Side-chain swaps in a nanobody against a Spirochaetales anti-sigma factor antagonist

The target is an anti-sigma factor antagonist from Spirochaetales, possibly a single domain of it.

Target sequence: METKDMMDTIHGWYTLEISGDLDLYSAQELLKKTLEILQQRITHFHIDCSRVHYLDSSGVGTIIKTLQEAKARGIKMTFSGIQGTPRKVLSMANILPILTEATPPQVKQST

Starting nanobody, numbered sequentially along the chain: QVKLEESGGGLVQAGGSLRLSCAASGSTSSIFFVGWFRQAPGKEREFVADIRWRGGNTYYADSVKGRFTIYRDNYKNTVYLQMNSLKPEDTAVYYCNADGLGLGDDYWGQGTQVTVSS

Predicted complex (target, then binder):
Amino acid sequence: METKDMMDTIHGWYTLEISGDLDLYSAQELLKKTLEILQQRITHFHIDCSRVHYLDSSGVGTIIKTLQEAKARGIKMTFSGIQGTPRKVLSMANILPILTEATPPQVKQST
Amino acid sequence: QVKLEESGGGLVQAGGSLRLSCAASGSTSSIFFVGWFRQAPGKEREFVADIRWRGGNTYYADSVKGRFTIYRDNYKNTVYLQMNSLKPEDTAVYYCNADGLGLGDDYWGQGTQVTVSS
Repeated sequence: METKDMMDTIHGWYTLEISGDLDLYSAQELLKKTLEILQQRITHFHIDCSRVHYLDSSGVGTIIKTLQEAKARGIKMTFSGIQGTPRKVLSMANILPILTEATPPQVKQST
Repeated sequence: QVKLEESGGGLVQAGGSLRLSCAASGSTSSIFFVGWFRQAPGKEREFVADIRWRGGNTYYADSVKGRFTIYRDNYKNTVYLQMNSLKPEDTAVYYCNADGLGLGDDYWGQGTQVTVSS
């Protein structure tokens, strides 16, 4: 599993793109990453799942724990690109309805 | 427990203006953000703008900055989206969202159609 991130520090929006599989090991890595992100001064956190091809119960658990921490910190989360087998798993776990699916605002990079 | 009632959509020529309203009723004390998303046919729903319920901080998608203004009436549970200088690419169904930050605390309006003709 690989991640790519982009942060709009001016507007407090953070975007994380995830690639690969969310299984036992990578779900633990993702959880550490998302909890670290949620400690930053942000108001919105987006996860792009368009390149996620596999997700199991460990991945479901990571998403739930991330949502719980975001709520505790007053951070709104959005998700995009949930498709294929990951979408079926999230639907069967009854998690899909609680996810806000939307594309984030465009973020201009200041490089 | 929160009901959202949207209004203000319609047909307008490019360059025109519309104001959307989202009236919230019920148990609004748990709401953190109120805002707008939009969805054009064949596209994913996208963020437009929101306002933090306490404190009034606003956030806009780059595509609408300077043209759209989100605000709340100080005495009402109503959020407005003033849309100026409308473009055909703003054509979409606009959905109000009242967000208590997940875990069953998200509420959505029925959507209101905005159509911008050239």

Every structure, and every gain, loss or lack of change in binding, is estimated by computation rather than measured.

Trial 1. Y59P and L103T are made in the baseline, the best design so far, here the starting nanobody. CDR2 Tyr59 hydrogen-bonds to target Asp8 and lies against His11, Trp13, His44 and Pro105; CDR3 Leu103 touches target Gln68. The variant is predicted to bind far worse and is discarded. It has no reliable pose, so its contacts are unknown, but both swaps shrink a contacting side chain.

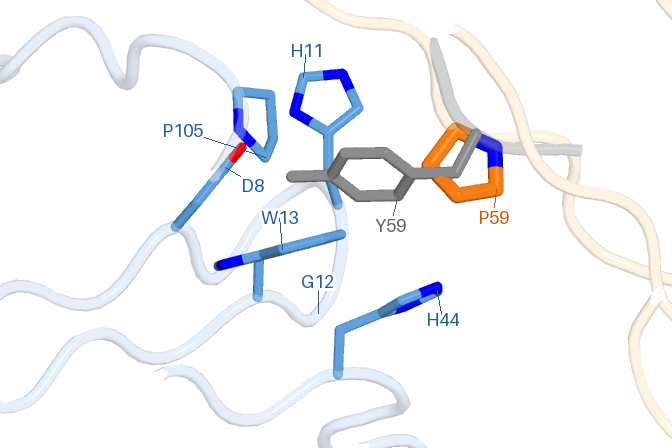
Close-up of Y59P with target Asp8, His11, Trp13, His44 and Pro105, showing the old side chain in gray, the new in orange and target residues in blue. Dashes in these pictures mark polar contacts in a single prediction; the description keeps to bonds found in a majority of the models.

Trial 2. F33Y alters a CDR1 ring resting on target His44 and Lys76, and L103F replaces the leucine beside target Gln68. The predicted grip loosens greatly, and the baseline stands. No binding mode is well defined. Either larger side chain could crowd the interface.

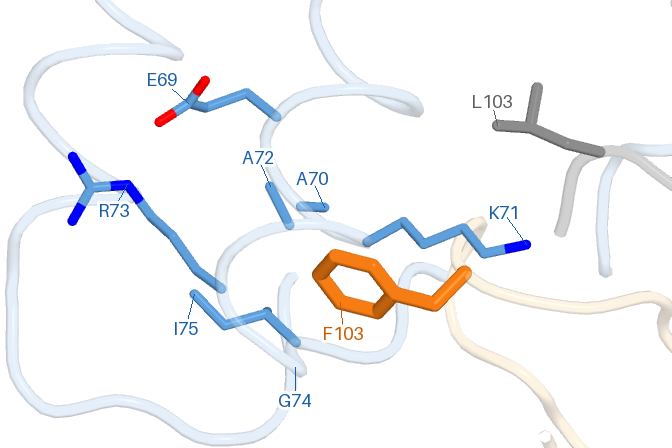
Close-up of L103F with target residues Glu69 through Ile75.

Trial 3. R54S removes a CDR2 arginine that has no steady contact with the target. This swap strongly disfavors binding in the prediction and is dropped. The variant's placement is uncertain, and the contacts do not explain the loss.

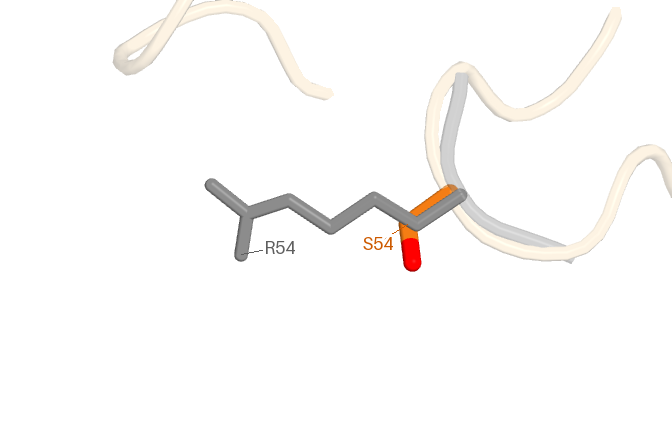
Close-up of R54S, with no target residue near enough to draw.

Trial 4. D106E lengthens the CDR3 aspartate that hydrogen-bonds to target Thr100. The swap greatly weakens the predicted interaction and is not kept. No dependable pose emerges. Since the charge is unchanged, the extra methylene probably carries the carboxylate away from its best position.

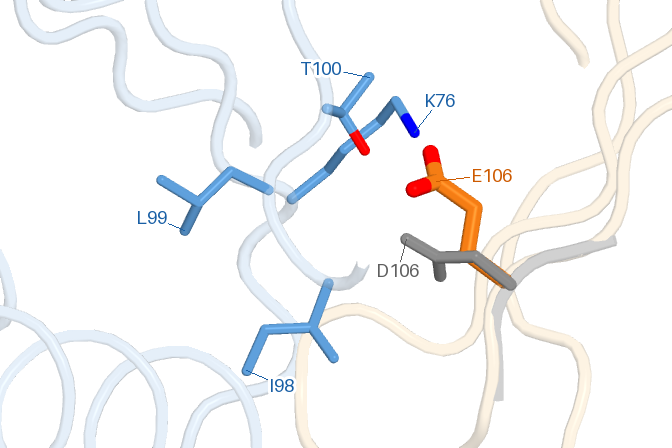
Close-up of D106E with target Lys76, Ile98, Leu99 and Thr100.

Trial 5. D105Y replaces the CDR3 aspartate that forms a salt bridge with Lys71 on a target helix. The computed binding result is a large loss, so the baseline remains. The complex is poorly defined. Tyrosine cannot balance the lysine's charge, and its bulk may also fit badly.

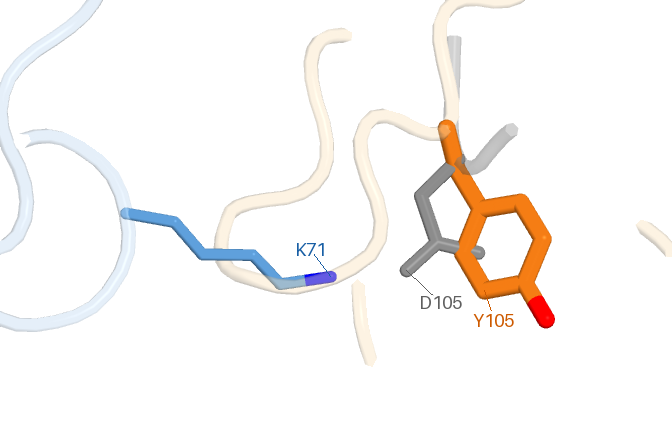
Close-up of D105Y with target Lys71.

Trial 6. V34M changes a CDR1 residue lacking steady target contact, while D99L removes a CDR3 salt bridge to Lys76 on a target strand. The variant is expected to bind far worse and is set aside. It cannot be placed reliably. The missing charge pair is a plausible cause, though Met34 may contribute.

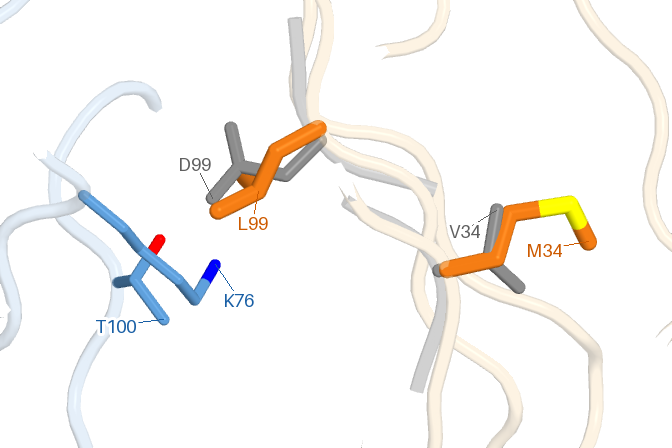
Close-up of D99L and V34M with target Lys76 and Thr100.

Trial 7. R52S shortens a CDR2 arginine that grazes target Thr43 and Gly74, and G100Y adds a ring to a CDR3 glycine that brushes target Lys71. The modelled grip loosens sharply, and neither swap is retained. The pose is unresolved. Serine lacks arginine's reach, and tyrosine may restrict a bend that glycine allows.

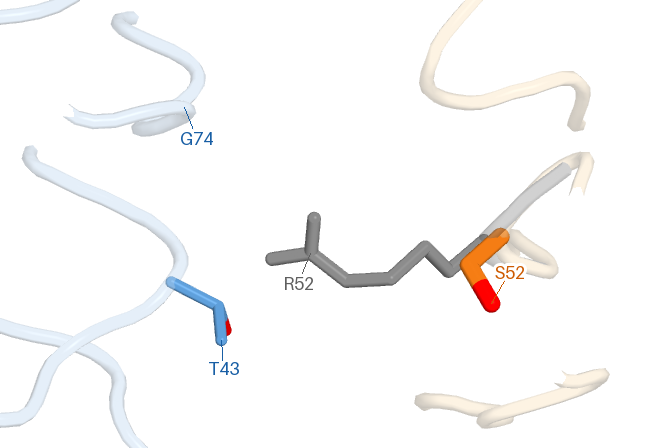
Close-up of R52S with target Thr43 and Gly74.

Trial 8. D50E extends the CDR2 aspartate hydrogen-bonded to His44 on a target strand. The swap is predicted to disfavor binding heavily, leaving the baseline unchanged. No trustworthy pose results. As at binder position 106, the likely issue is length, since the acid group is preserved.

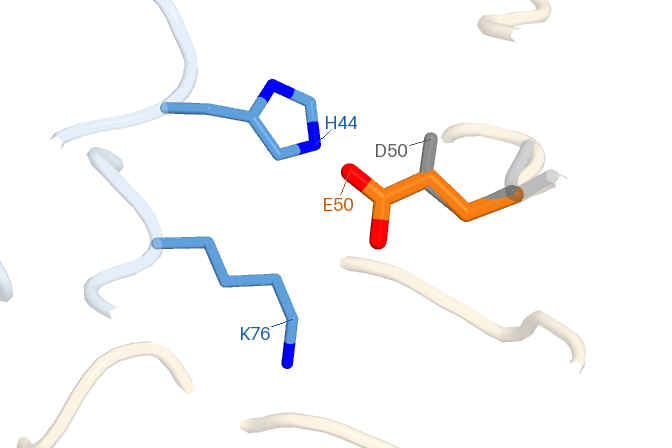
Close-up of D50E with target His44 and Lys76.

Trial 9. Y59Q replaces the ring that spans target His11, Trp13, His44 and Pro105 and bonds to Asp8; D99R reverses the charge paired with target Lys76. Together they weaken the computed interaction severely and are dropped. The binding mode is uncertain. Glutamine offers less flat surface, and arginine could repel the lysine.

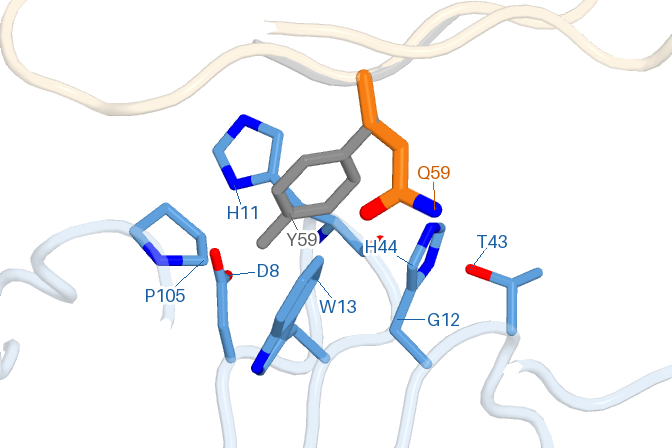
Close-up of Y59Q with target Asp8, His11, Trp13, Thr43, His44 and Pro105.

Trial 10. N97R replaces a CDR3 asparagine hydrogen-bonded to target Lys76, and G104V changes a CDR3 glycine in slight contact with target Ile98. The prediction is a large loss of binding, and the baseline holds. No firm pose is found. Arginine may clash electrostatically with the lysine, or branched valine may strain the loop.

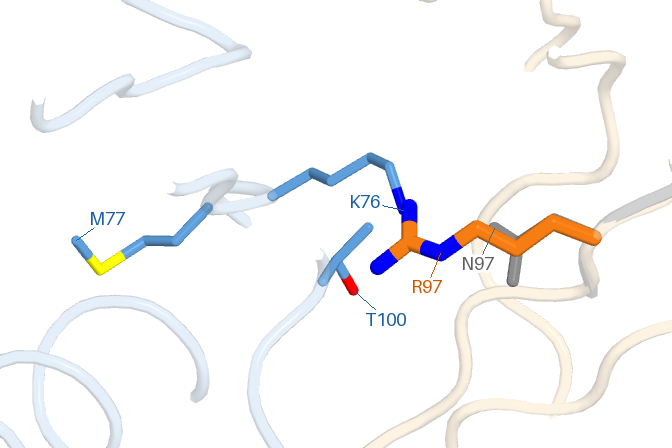
Close-up of N97R with target Lys76, Met77 and Thr100.

Trial 11. F33E puts an acid in place of the ring against target His44 and Lys76, and D50S shortens the hydrogen-bond partner of that histidine. The variant is predicted to bind far worse and is not adopted. Its orientation is undetermined. A nearby acid may not compensate for lost nonpolar packing, or serine may fall short of the histidine.

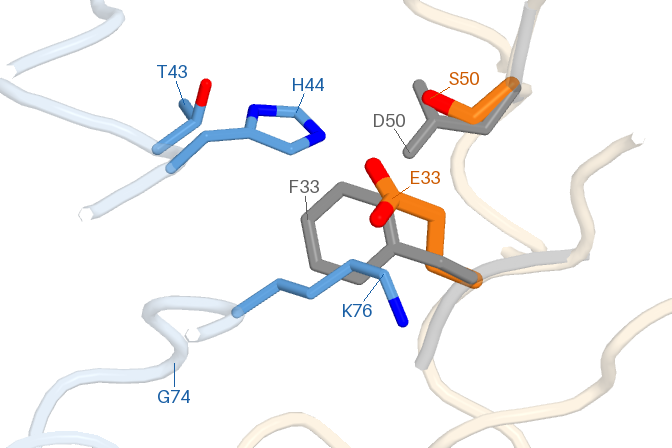
Close-up of F33E and D50S with target Thr43, His44, Gly74 and Lys76.

Trial 12. G104M enlarges the glycine near target Ile98, and D105Y again removes the salt bridge to target Lys71. The expected grip loosens, and the baseline is kept. The drop is milder than with D105Y alone, so methionine may offset part of it, but no reliable pose shows how.

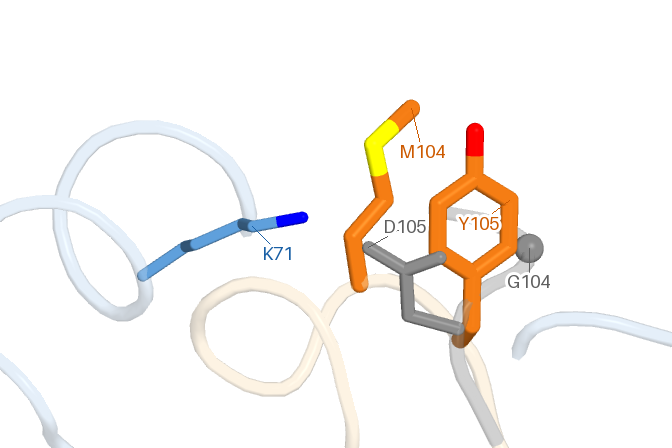
Close-up of G104M and D105Y with target Lys71.

Trial 13. G102P replaces a CDR3 glycine that only skims target Lys71 and Ile98. The swap strongly favors predicted binding, and the variant becomes the baseline. Pro102 itself merely grazes target Lys71. Elsewhere, binder Phe32 gains packing against target Lys71, binder Asp50 against target His44, and the binder Arg45 backbone adds a hydrogen bond to target Thr103. Binder Tyr59 leaves target His11, and binder Leu101 leaves target Gly74 and Ile75. The benefit is probably indirect: replacing flexible glycine may help the loop settle into a suitable shape.

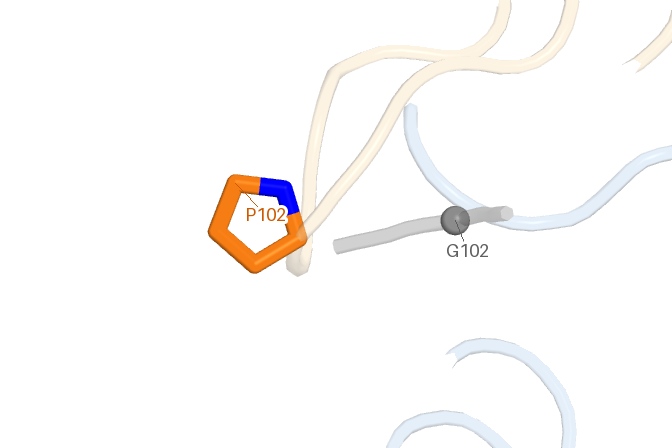
Close-up of G102P, with no target residue near enough to draw.

Trial 14. L103Y and D106P are made in the Pro102 baseline. Here binder Leu103 nestles against target Leu67, Gln68 and Ile98. Binder Asp106 pairs with target Lys76, hydrogen-bonds to Thr100, touches Ile98 through Thr100, and makes a backbone hydrogen bond with Pro97. The swaps greatly weaken the predicted interaction and are discarded. The pose is unclear. Proline has neither a carboxylate nor a backbone NH, and tyrosine may be too large for the leucine's site.

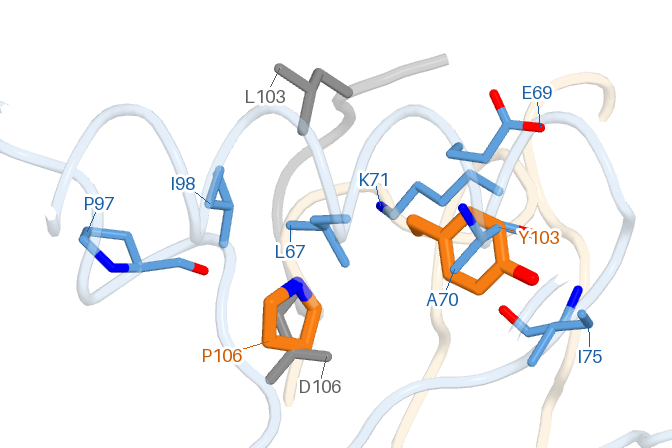
Close-up of L103Y and D106P with target Leu67, Lys71, Ile75, Pro97 and Ile98.

Trial 15. F33L trims the ring against target His44 and Lys76, and L101K replaces a CDR3 leucine resting on target Lys71. The computed result is a gain in binding, and both swaps enter the baseline. Leu33 keeps only the Lys76 contact. Lys101 lies along target Lys71 and Ala72 and hydrogen-bonds to the Ala72 backbone, while binder Arg45 loses its added bond to target Thr103. Lysine may help by combining a nonpolar stem with a polar tip, though neither swap is tested alone.

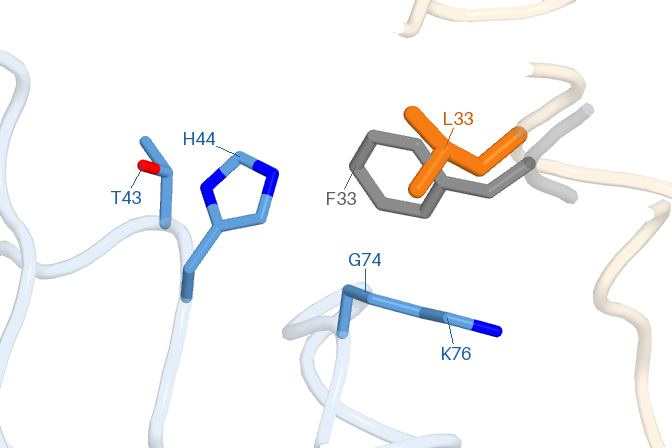
Close-up of F33L with target Thr43, His44, Gly74 and Lys76.

Trial 16. Y59R replaces the tyrosine now lying against target Thr43 and His44, and D106S shortens the aspartate that touches target Ile98 and hydrogen-bonds to Thr100 and, through its backbone, to Pro97. The variant is predicted to bind far worse, so the baseline stays. It has no well-supported pose. Losing either the ring's packing or the acid's hydrogen bond could be responsible.

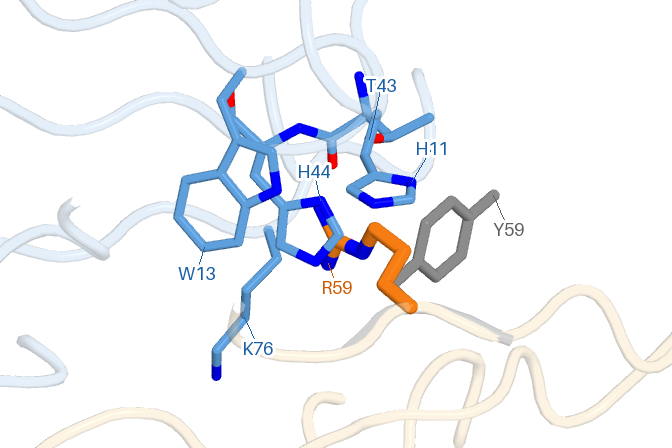
Close-up of Y59R with target His11, Trp13, Thr43, His44 and Lys76.

Trial 17. W53M changes a CDR2 tryptophan without steady target contact, and P102R replaces the proline grazing target Lys71. The predicted grip tightens, and this variant becomes the baseline. Neither new residue makes a substantial contact. Binder Leu103 trades target Lys71 for Ile64, and the binder Asp105 backbone gains a hydrogen bond to target Lys71. A small loop adjustment may be the cause, but the credit cannot be assigned to either swap. Proline itself appears dispensable at position 102.

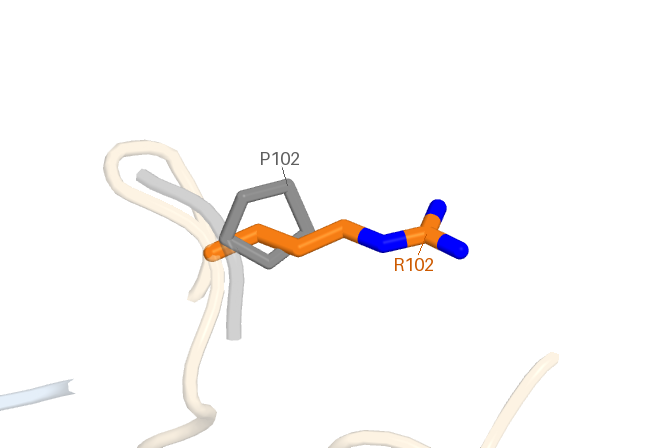
Close-up of P102R, with no target residue near enough to draw.

Trial 18. R52M replaces the arginine now hydrogen-bonded to the backbone of target Thr43 and Gly74, and Y59M replaces the ring against target Thr43 and His44. The pair strongly disfavors modelled binding and is dropped. The complex is left uncertain. Methionine supplies neither arginine's hydrogen-bond donors nor tyrosine's flat face, and either loss could matter.

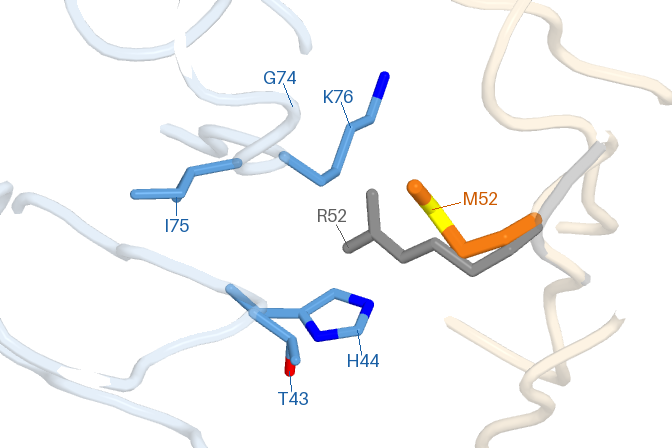
Close-up of R52M with target Thr43, His44, Gly74, Ile75 and Lys76.

The best design is that of trial 17, carrying F33L, W53M, L101K and G102R. It is predicted to bind far better than the start, with a confidently modelled interface.

Final sequence: QVKLEESGGGLVQAGGSLRLSCAASGSTSSIFLVGWFRQAPGKEREFVADIRMRGGNTYYADSVKGRFTIYRDNYKNTVYLQMNSLKPEDTAVYYCNADGKRLGDDYWGQGTQVTVSS

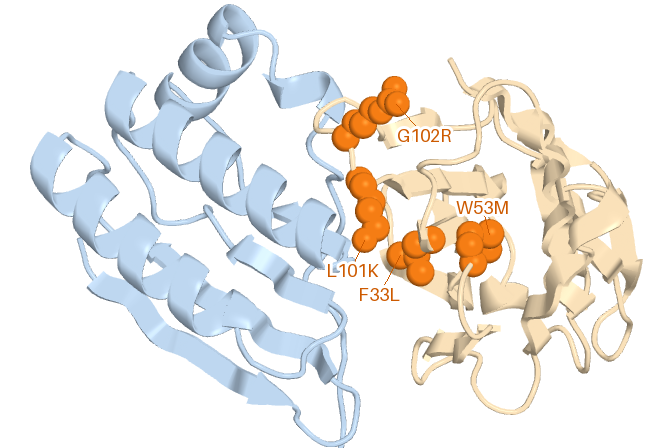
The whole final complex, with the target pale blue, the binder pale orange and side chains that differ from the start as orange spheres.

The predictions favor short acids and polar groups around the target's Lys71 and Lys76. Binder Asp99 forms salt bridges with both, Asn97 and Asp106 also engage Lys76, and Asp105 bonds to Lys71 through its backbone. Aspartate is preferred to glutamate at binder positions 50 and 106, opposite target His44 and Thr100.

Nonpolar contacts in the favored design come from binder Leu103 against target Ile64, Leu67, Gln68 and Ile98, binder Leu33 against target Lys76, and binder Tyr59 against target Thr43 and His44. Binder Arg52 and Lys101 supply long hydrogen-bond donors to the target backbone. The framework also contributes, although it is never varied: binder Phe37, Phe47 and Trp108 cover target Trp13, Thr78, Thr100 and Ala102, and binder Arg45 bonds to target Glu101 and Thr103.

The predictions favor proline or arginine over glycine at binder position 102, and argue against R54S and D105Y. Less certainly, because these swaps come only in pairs, they also argue against replacing Tyr59, Arg52 or Leu103, or placing positive charge at binder positions 97 and 99.